A minibinder against a Vibrio recombinase family protein

An arginine stood out at the edge of the site on this Vibrio recombinase family protein, its positive charge lying near an aspartate and a glutamate. Beside it ran a helical surface rich in leucine, isoleucine and methionine. The binder was a 65-residue design with three helices. All structures and binding changes described here were computed, not observed.

Target sequence: MRYGYIVQDSDMGMQLRALDNAGYDQVFQGELSDVVSLLKSDDVLVVWRIDKLAATISGLEKALNDIHQAGASVELVFEKVNSSLGNESMLSQLIGIMKQVEKS

Starting binder: SNEKNIEEIIKILESFSPDQLVLVYRLLRIMLRRAEEDDDEEDNERFKKLVEKLMEKVEEKLKKQ

Folding the sequences together gives this model.
């Protein structure tokens, strides 16, 4: 299943266009935790841009961990990144670097 | 010191692809926006300047691609 996730904000048009181009089976709006609870192994959460997934680095880390615990992945349309297939370690490294920046 | 940390981070970023650097830029934007919402402390101003310096370095590398 490909679940599109959107945040209700001033970027709704951009989010919807990105999801339409990437393709999805179902779209969700609202709390990220609700859509993550639906994810099964090999499901994909499709999101326009990484800042729509979380508003803080710690929130992003939690979201990615929860998605991966379900056996699912996230596809970031704007960044052209999927969190699976060799990208998991790169994303983990980037989050670690950002946490170092926060501690500086 | 935080300047040693920043130099190490910049060094790590040297090996990143343009697509990875775009992702780094977006992550730095998240941190900067969060810091701008909480702007009453001196440590916060130092942090904002740090994040802005890193964003400038990332932009420079992207322009060279």
């Amino acid at each position: 299943m490909r679940y599109g996730y959107i945040v209700q904000d001033s970027d709704m048009g951009m989010q919807l266009r990105a999801l339409d181009n990437a393709g999805y089976d179902q779209v969700f709006q609202g709390e990220l935790s609700d859509v993550v609870s639906l994810l099964k192994s090999d499901d994909v959460l499709v999101v326009w841009r990484i800042d729509k997934l979380a508003a803080t680095i710690s929130g992003l880390e939690k979201a990615l961990n929860d998605i991966h615990q379900a056996g699912a992945s996230v596809e970031l349309v704007f960044e052209k990144v999927n969190s699976s297939l060799g990208n998991e370690s790169m994303l983990s490294q980037l989050i670690g670097i950002m946490k170092q920046v926060e501690k500086s | 010191s935080n300047e040693k940390n920043i130099e190490e981070i910049i060094k790590i970023l040297e090996s990143f692809s343009p697509d990875q650097l775009v992702l780094v830029y977006r992550l730095l934007r998240i941190m900067l926006r969060r810091a701008e919402e909480d702007d009453d402390e001196e440590d916060n101003e130092r942090f904002k300047k740090l994040v802005e310096k890193l964003m400038e370095k990332v932009e420079e590398k992207l322009k060279k691609q």

Each variant was built on the running best, initially the starting binder, and compared with it.

The p.Phe16Trp + p.Leu27Trp + p.Arg34Asn + p.Leu54Tyr variant was predicted to leave the binder far less able to bind. No reliable pose emerged. Binder Leu27, on the second helix, had nestled among target Ile50, Ile57, Leu94 and Met98, where tryptophan may have been too bulky, though no change was isolated.

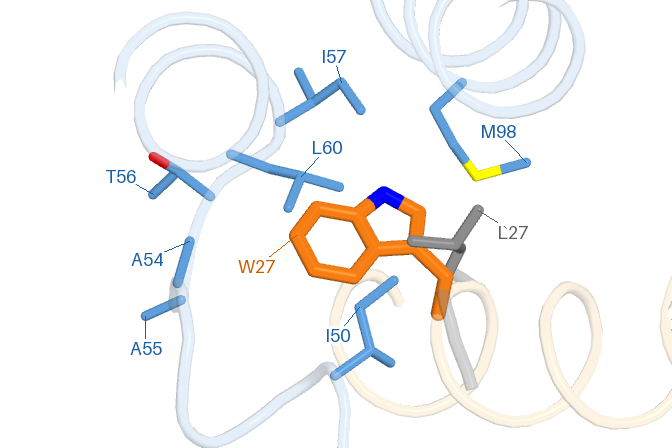
p.Leu27Trp near target Ile50, Ile57 and Met98, with the old side chain gray, the new one orange and target residues blue. Throughout, dashed lines are the polar contacts of just the one model drawn; a bond that most other predictions lack is treated as absent in the text.

Predicted binding after p.Asn2Ile + p.Gln20Phe + p.Arg26Lys + p.Leu28Met was sharply reduced. Binder Arg26 had formed a salt bridge with target Asp51, and Leu28 had rested against target Met98. The variant could not be placed with confidence, leaving the cause open.

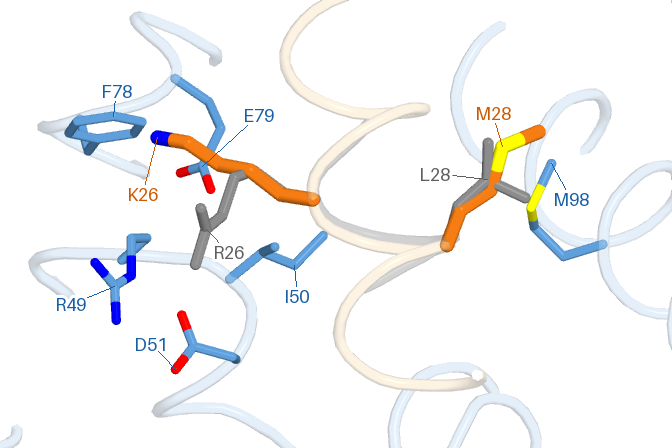
p.Arg26Lys + p.Leu28Met near target Arg49, Asp51 and Met98, with the variant overlaid on the earlier pose.

The p.Val22Ala + p.Phe47Tyr variant was modelled to engage the target less strongly than the running best. Shortening binder residue 22 removed a light touch on target Phe78. On the third helix, Tyr47 kept phenylalanine's contact with target Glu102 but lost Val101. The salt bridge to target Asp51 also passed from binder Arg26 to Arg33.

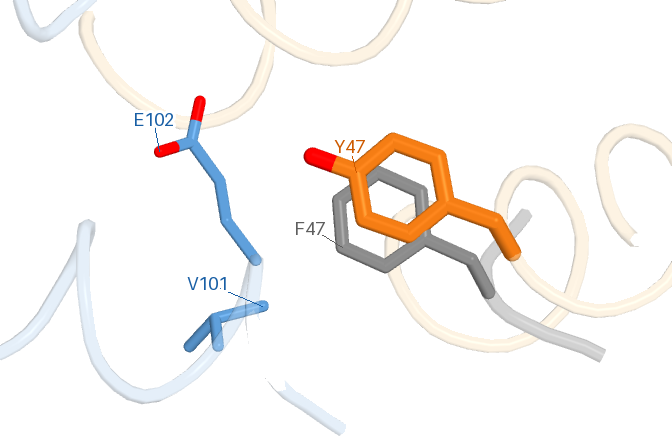
p.Phe47Tyr beside target Val101 and Glu102.

Upon p.Leu27Met, the complex was predicted to form far more readily. Binder Met27 kept target Ile50, Leu94 and Met98 and exchanged Ile57 for Leu60, while binder Ile30 gained target Ala55. Methionine's longer, unbranched side chain probably fitted this hydrophobic pocket better than leucine's fork. The variant became the running best.

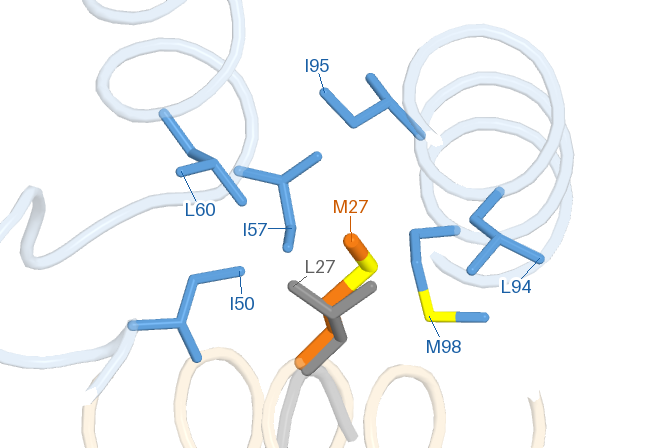
p.Leu27Met among target Ile50, Leu60, Leu94 and Met98.

p.Phe16Tyr was computed to be roughly neutral for binding and was not kept. In the loop after the binder's first helix, either ring lay against target Leu94 and Ile97, so the added hydroxyl apparently mattered little.

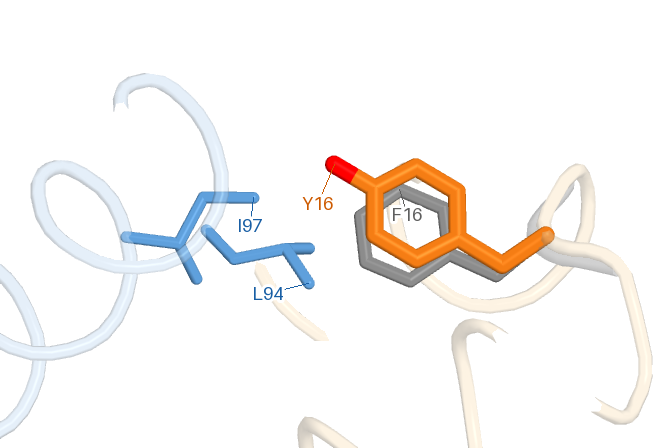
p.Phe16Tyr beside target Leu94 and Ile97.

p.Glu8Asp + p.Arg26Asn amounted to an upgrade in predicted binding. Binder residue 8 made no lasting contact in either form. Arg26 had paired with target Asp51 but also sat near the positive Arg49. Neutral Asn26 gave up the salt bridge, stayed against Arg49 and hydrogen-bonded to target Glu79. Relief of repulsion may have helped, although binder Arg29 now approached Arg49 and Asp51. Both changes were carried forward.

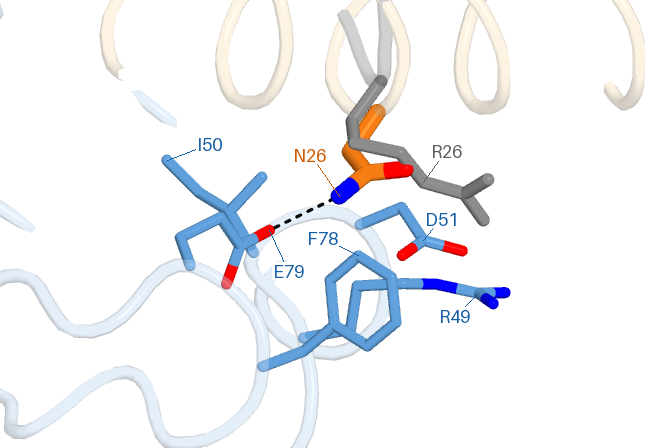
p.Arg26Asn near target Arg49, Asp51 and Glu79.

The p.Ile30His + p.Phe47Lys variant was expected to leave the binder much less able to bind. Binder Ile30 had covered target Asp51, Ala55, Thr56, Ile57 and Leu60, whereas histidine held only Asp51, albeit with a hydrogen bond. Lys47 lost target Val101 and merely grazed Glu102 and Ser104. The new bond seemingly could not repay the lost nonpolar contact.

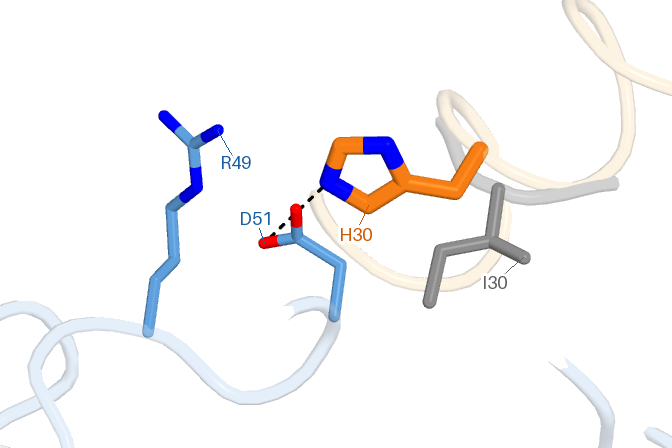
p.Ile30His near target Arg49 and Asp51, with the old binder overlaid on the new pose.

Computed binding after p.Val24Leu + p.Leu54Lys was greatly reduced. Binder Leu24 met target Leu94 and Met98 just as valine had. Lys54, on the third helix, lost leucine's contact with target Val101, making a charge at this nonpolar position the likelier cause.

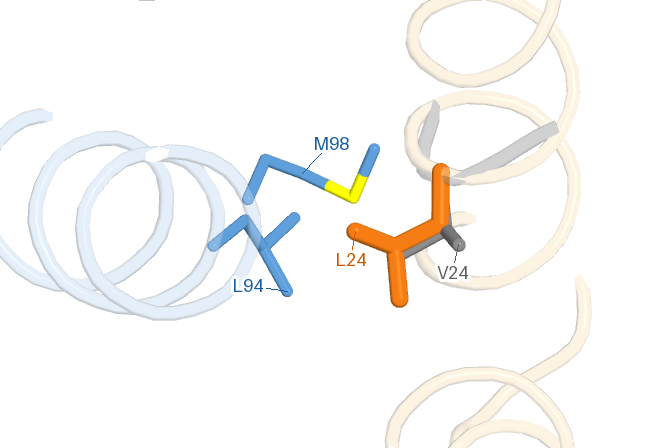
p.Val24Leu beside target Leu94 and Met98.

The p.Gln20Phe variant was predicted to engage the target less strongly than the running best. The ring kept target Met90 and added Val81, but binder Leu23 traded target Leu91 for Ile50, and Asn2 and Asn5 lost target Ser104. Extra bulk early in the second helix may have shifted the whole binder.

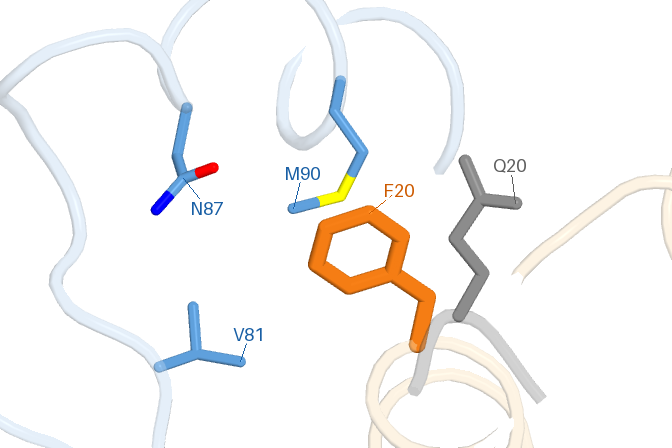
p.Gln20Phe near target Val81, Asn87 and Met90.

Upon p.Ile9Leu + p.Arg29Lys, the modelled complex formed less readily. On the binder's first helix, Leu9 touched target Ile97 in place of Gln100 and Val101. Lys29 remained near the like charge of target Arg49 but no longer lay against it or Asp51, plausibly keeping arginine's cost without its benefit.

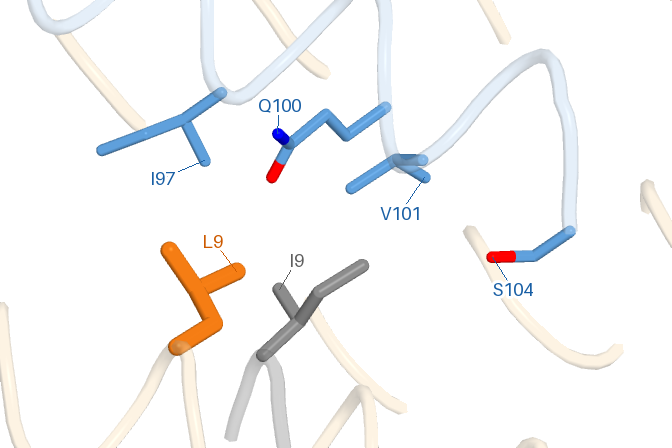
p.Ile9Leu near target Ile97, Gln100 and Val101.

p.Phe16Arg + p.Phe47Asn was about neutral for predicted binding and was not kept. Binder Arg16 exchanged target Leu94 and Ile97 for a hydrogen bond to Gln93, and Asn47 made no lasting contact. Binder Ile12 and Gln20 picked up Ile97 and Leu94, respectively, perhaps compensating. Neither phenylalanine appeared indispensable.

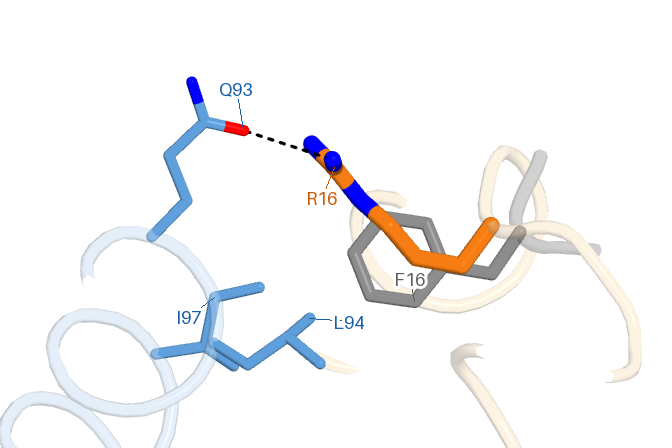
p.Phe16Arg near target Gln93, Leu94 and Ile97.

p.Asn26Lys + p.Leu54Tyr amounted to a large downgrade in predicted binding. No dependable pose was found. Lysine replaced the binder's hydrogen-bond partner for target Glu79 and restored a positive charge near Arg49, while tyrosine enlarged the residue facing target Val101. Either could have been responsible.

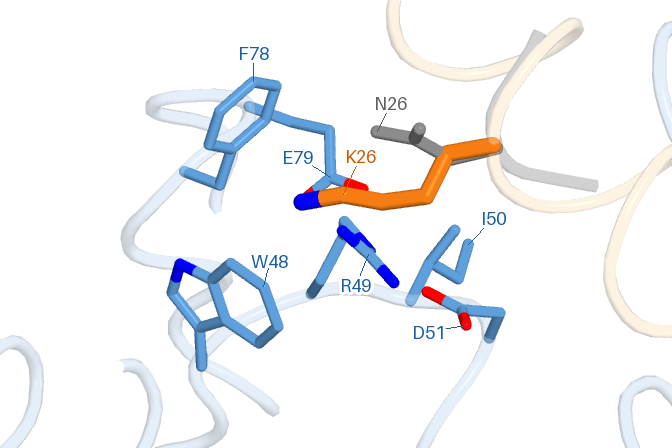
p.Asn26Lys near target Arg49, Asp51 and Glu79, with the variant overlaid on the earlier pose.

The p.Arg29Asn + p.Ile30Asn variant was predicted to leave the binder far less able to bind. Its placement was again uncertain. Binder Arg29 had lain along target Arg49 and Asp51, and Ile30 had reached Ile57 and Leu60. Short, polar asparagines were probably poor substitutes, especially against those hydrophobic residues.

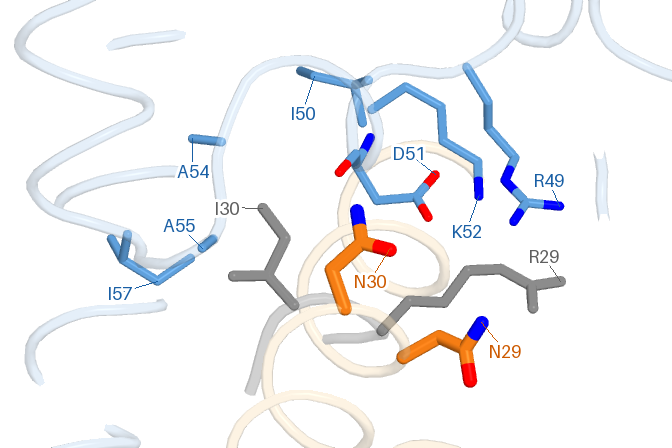
p.Arg29Asn + p.Ile30Asn near target Arg49, Asp51 and Ile57, with the variant overlaid on the earlier pose.

Predicted binding after p.Asn2Arg + p.Phe16Tyr was essentially unchanged, and the running best stood. Binder Arg2 stayed against target Ser104 and added a hydrogen bond to its backbone, but binder Asn5 lost its own bond to that serine, possibly an even trade. Tyr16 again preserved phenylalanine's contacts.

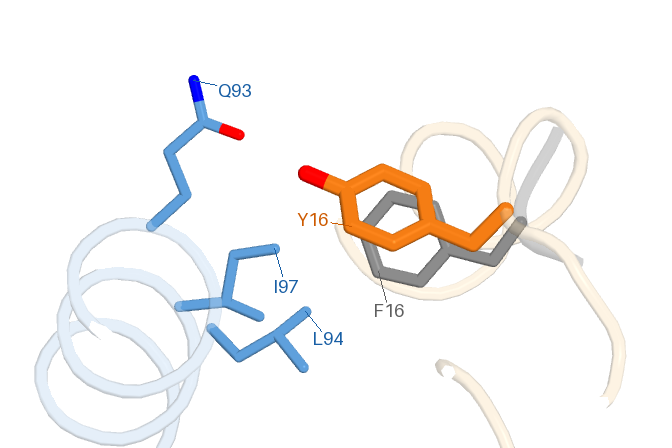
p.Phe16Tyr near target Gln93, Leu94 and Ile97.

The p.Ile9Val + p.Leu23Thr + p.Arg29Ile + p.Met31Gln variant was modelled to engage the target less strongly than the running best. Binder Leu23 had spanned target Glu79, Met90, Leu91 and Leu94, but the smaller threonine reached only Leu94. Ile29 kept only target Asp51. These losses may have outweighed Val9's added contact with target Ile97 and Gln31's hydrogen bonds to target Glu102 and the Met98 backbone.

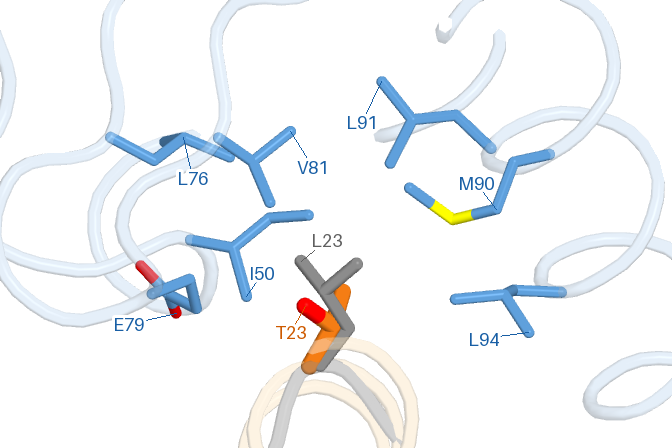
p.Leu23Thr near target Glu79, Met90, Leu91 and Leu94.

Upon p.Asn5Arg + p.Ile12Gln + p.Asp19Met + p.Met31Leu, the complex was predicted to form more readily. Binder Arg5 hydrogen-bonded to target Gln100 where asparagine had bonded to Ser104, and Gln12 only brushed target Ile97, as isoleucine had. Met19 reached target Val81, offering a nonpolar surface where aspartate had made no lasting contact. Leu31 kept target Ile57, Val101 and Glu102 but lost Met98. No single change could be credited, and all were kept.

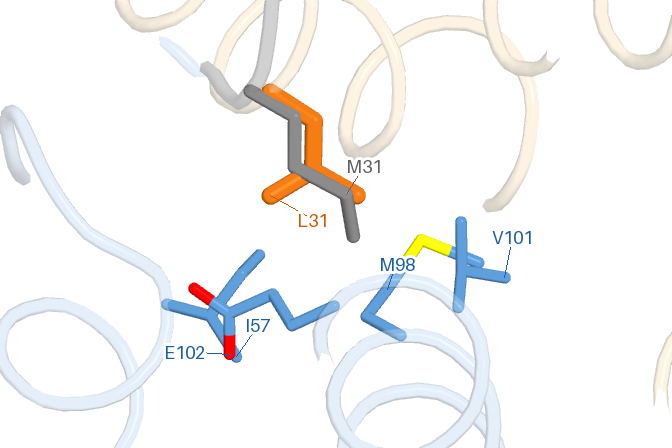
p.Met31Leu among target Ile57, Met98, Val101 and Glu102.

This was the overall best design, with a confidently modelled interface and far better predicted binding than the start. It carried p.Asn5Arg + p.Glu8Asp + p.Ile12Gln + p.Asp19Met + p.Arg26Asn + p.Leu27Met + p.Met31Leu.

Final binder: SNEKRIEDIIKQLESFSPMQLVLVYNMLRILLRRAEEDDDEEDNERFKKLVEKLMEKVEEKLKKQ

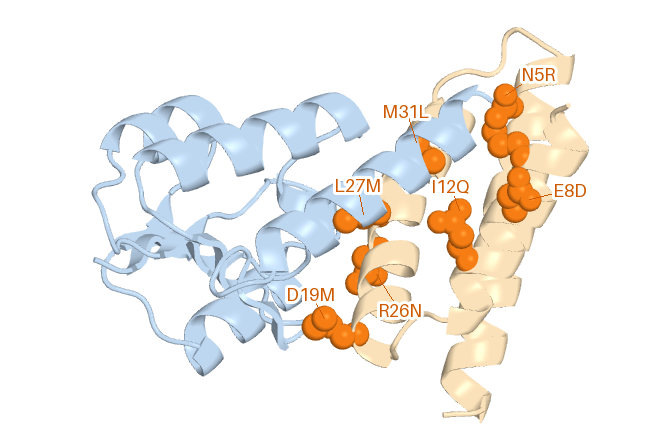
The final complex, with the target pale blue, the binder pale orange and side chains differing from the start as orange spheres.

The predictions favored a hydrophobic second helix fitted to target Ile50, Ile57, Leu60, Leu94 and Met98. Methionine at binder position 27 had the clearest support, flanked by leucine at 23, isoleucine at 30 and leucine or methionine at 31. Binder Ile9 and Leu54 were best kept against target Val101. Near target Arg49 and Glu79, the predictions leaned toward a small, neutral hydrogen-bonding residue at binder position 26, with arginine retained at 29. Binder Arg5 and Met19 extended the rim, while positions 2 and 16 tolerated variety and 47 gave mixed results.

They disfavored phenylalanine at binder position 20 and, in combined changes only, tryptophan at 27, lysine at 26, polar residues at 23 or 30, and lysine or tyrosine at 54.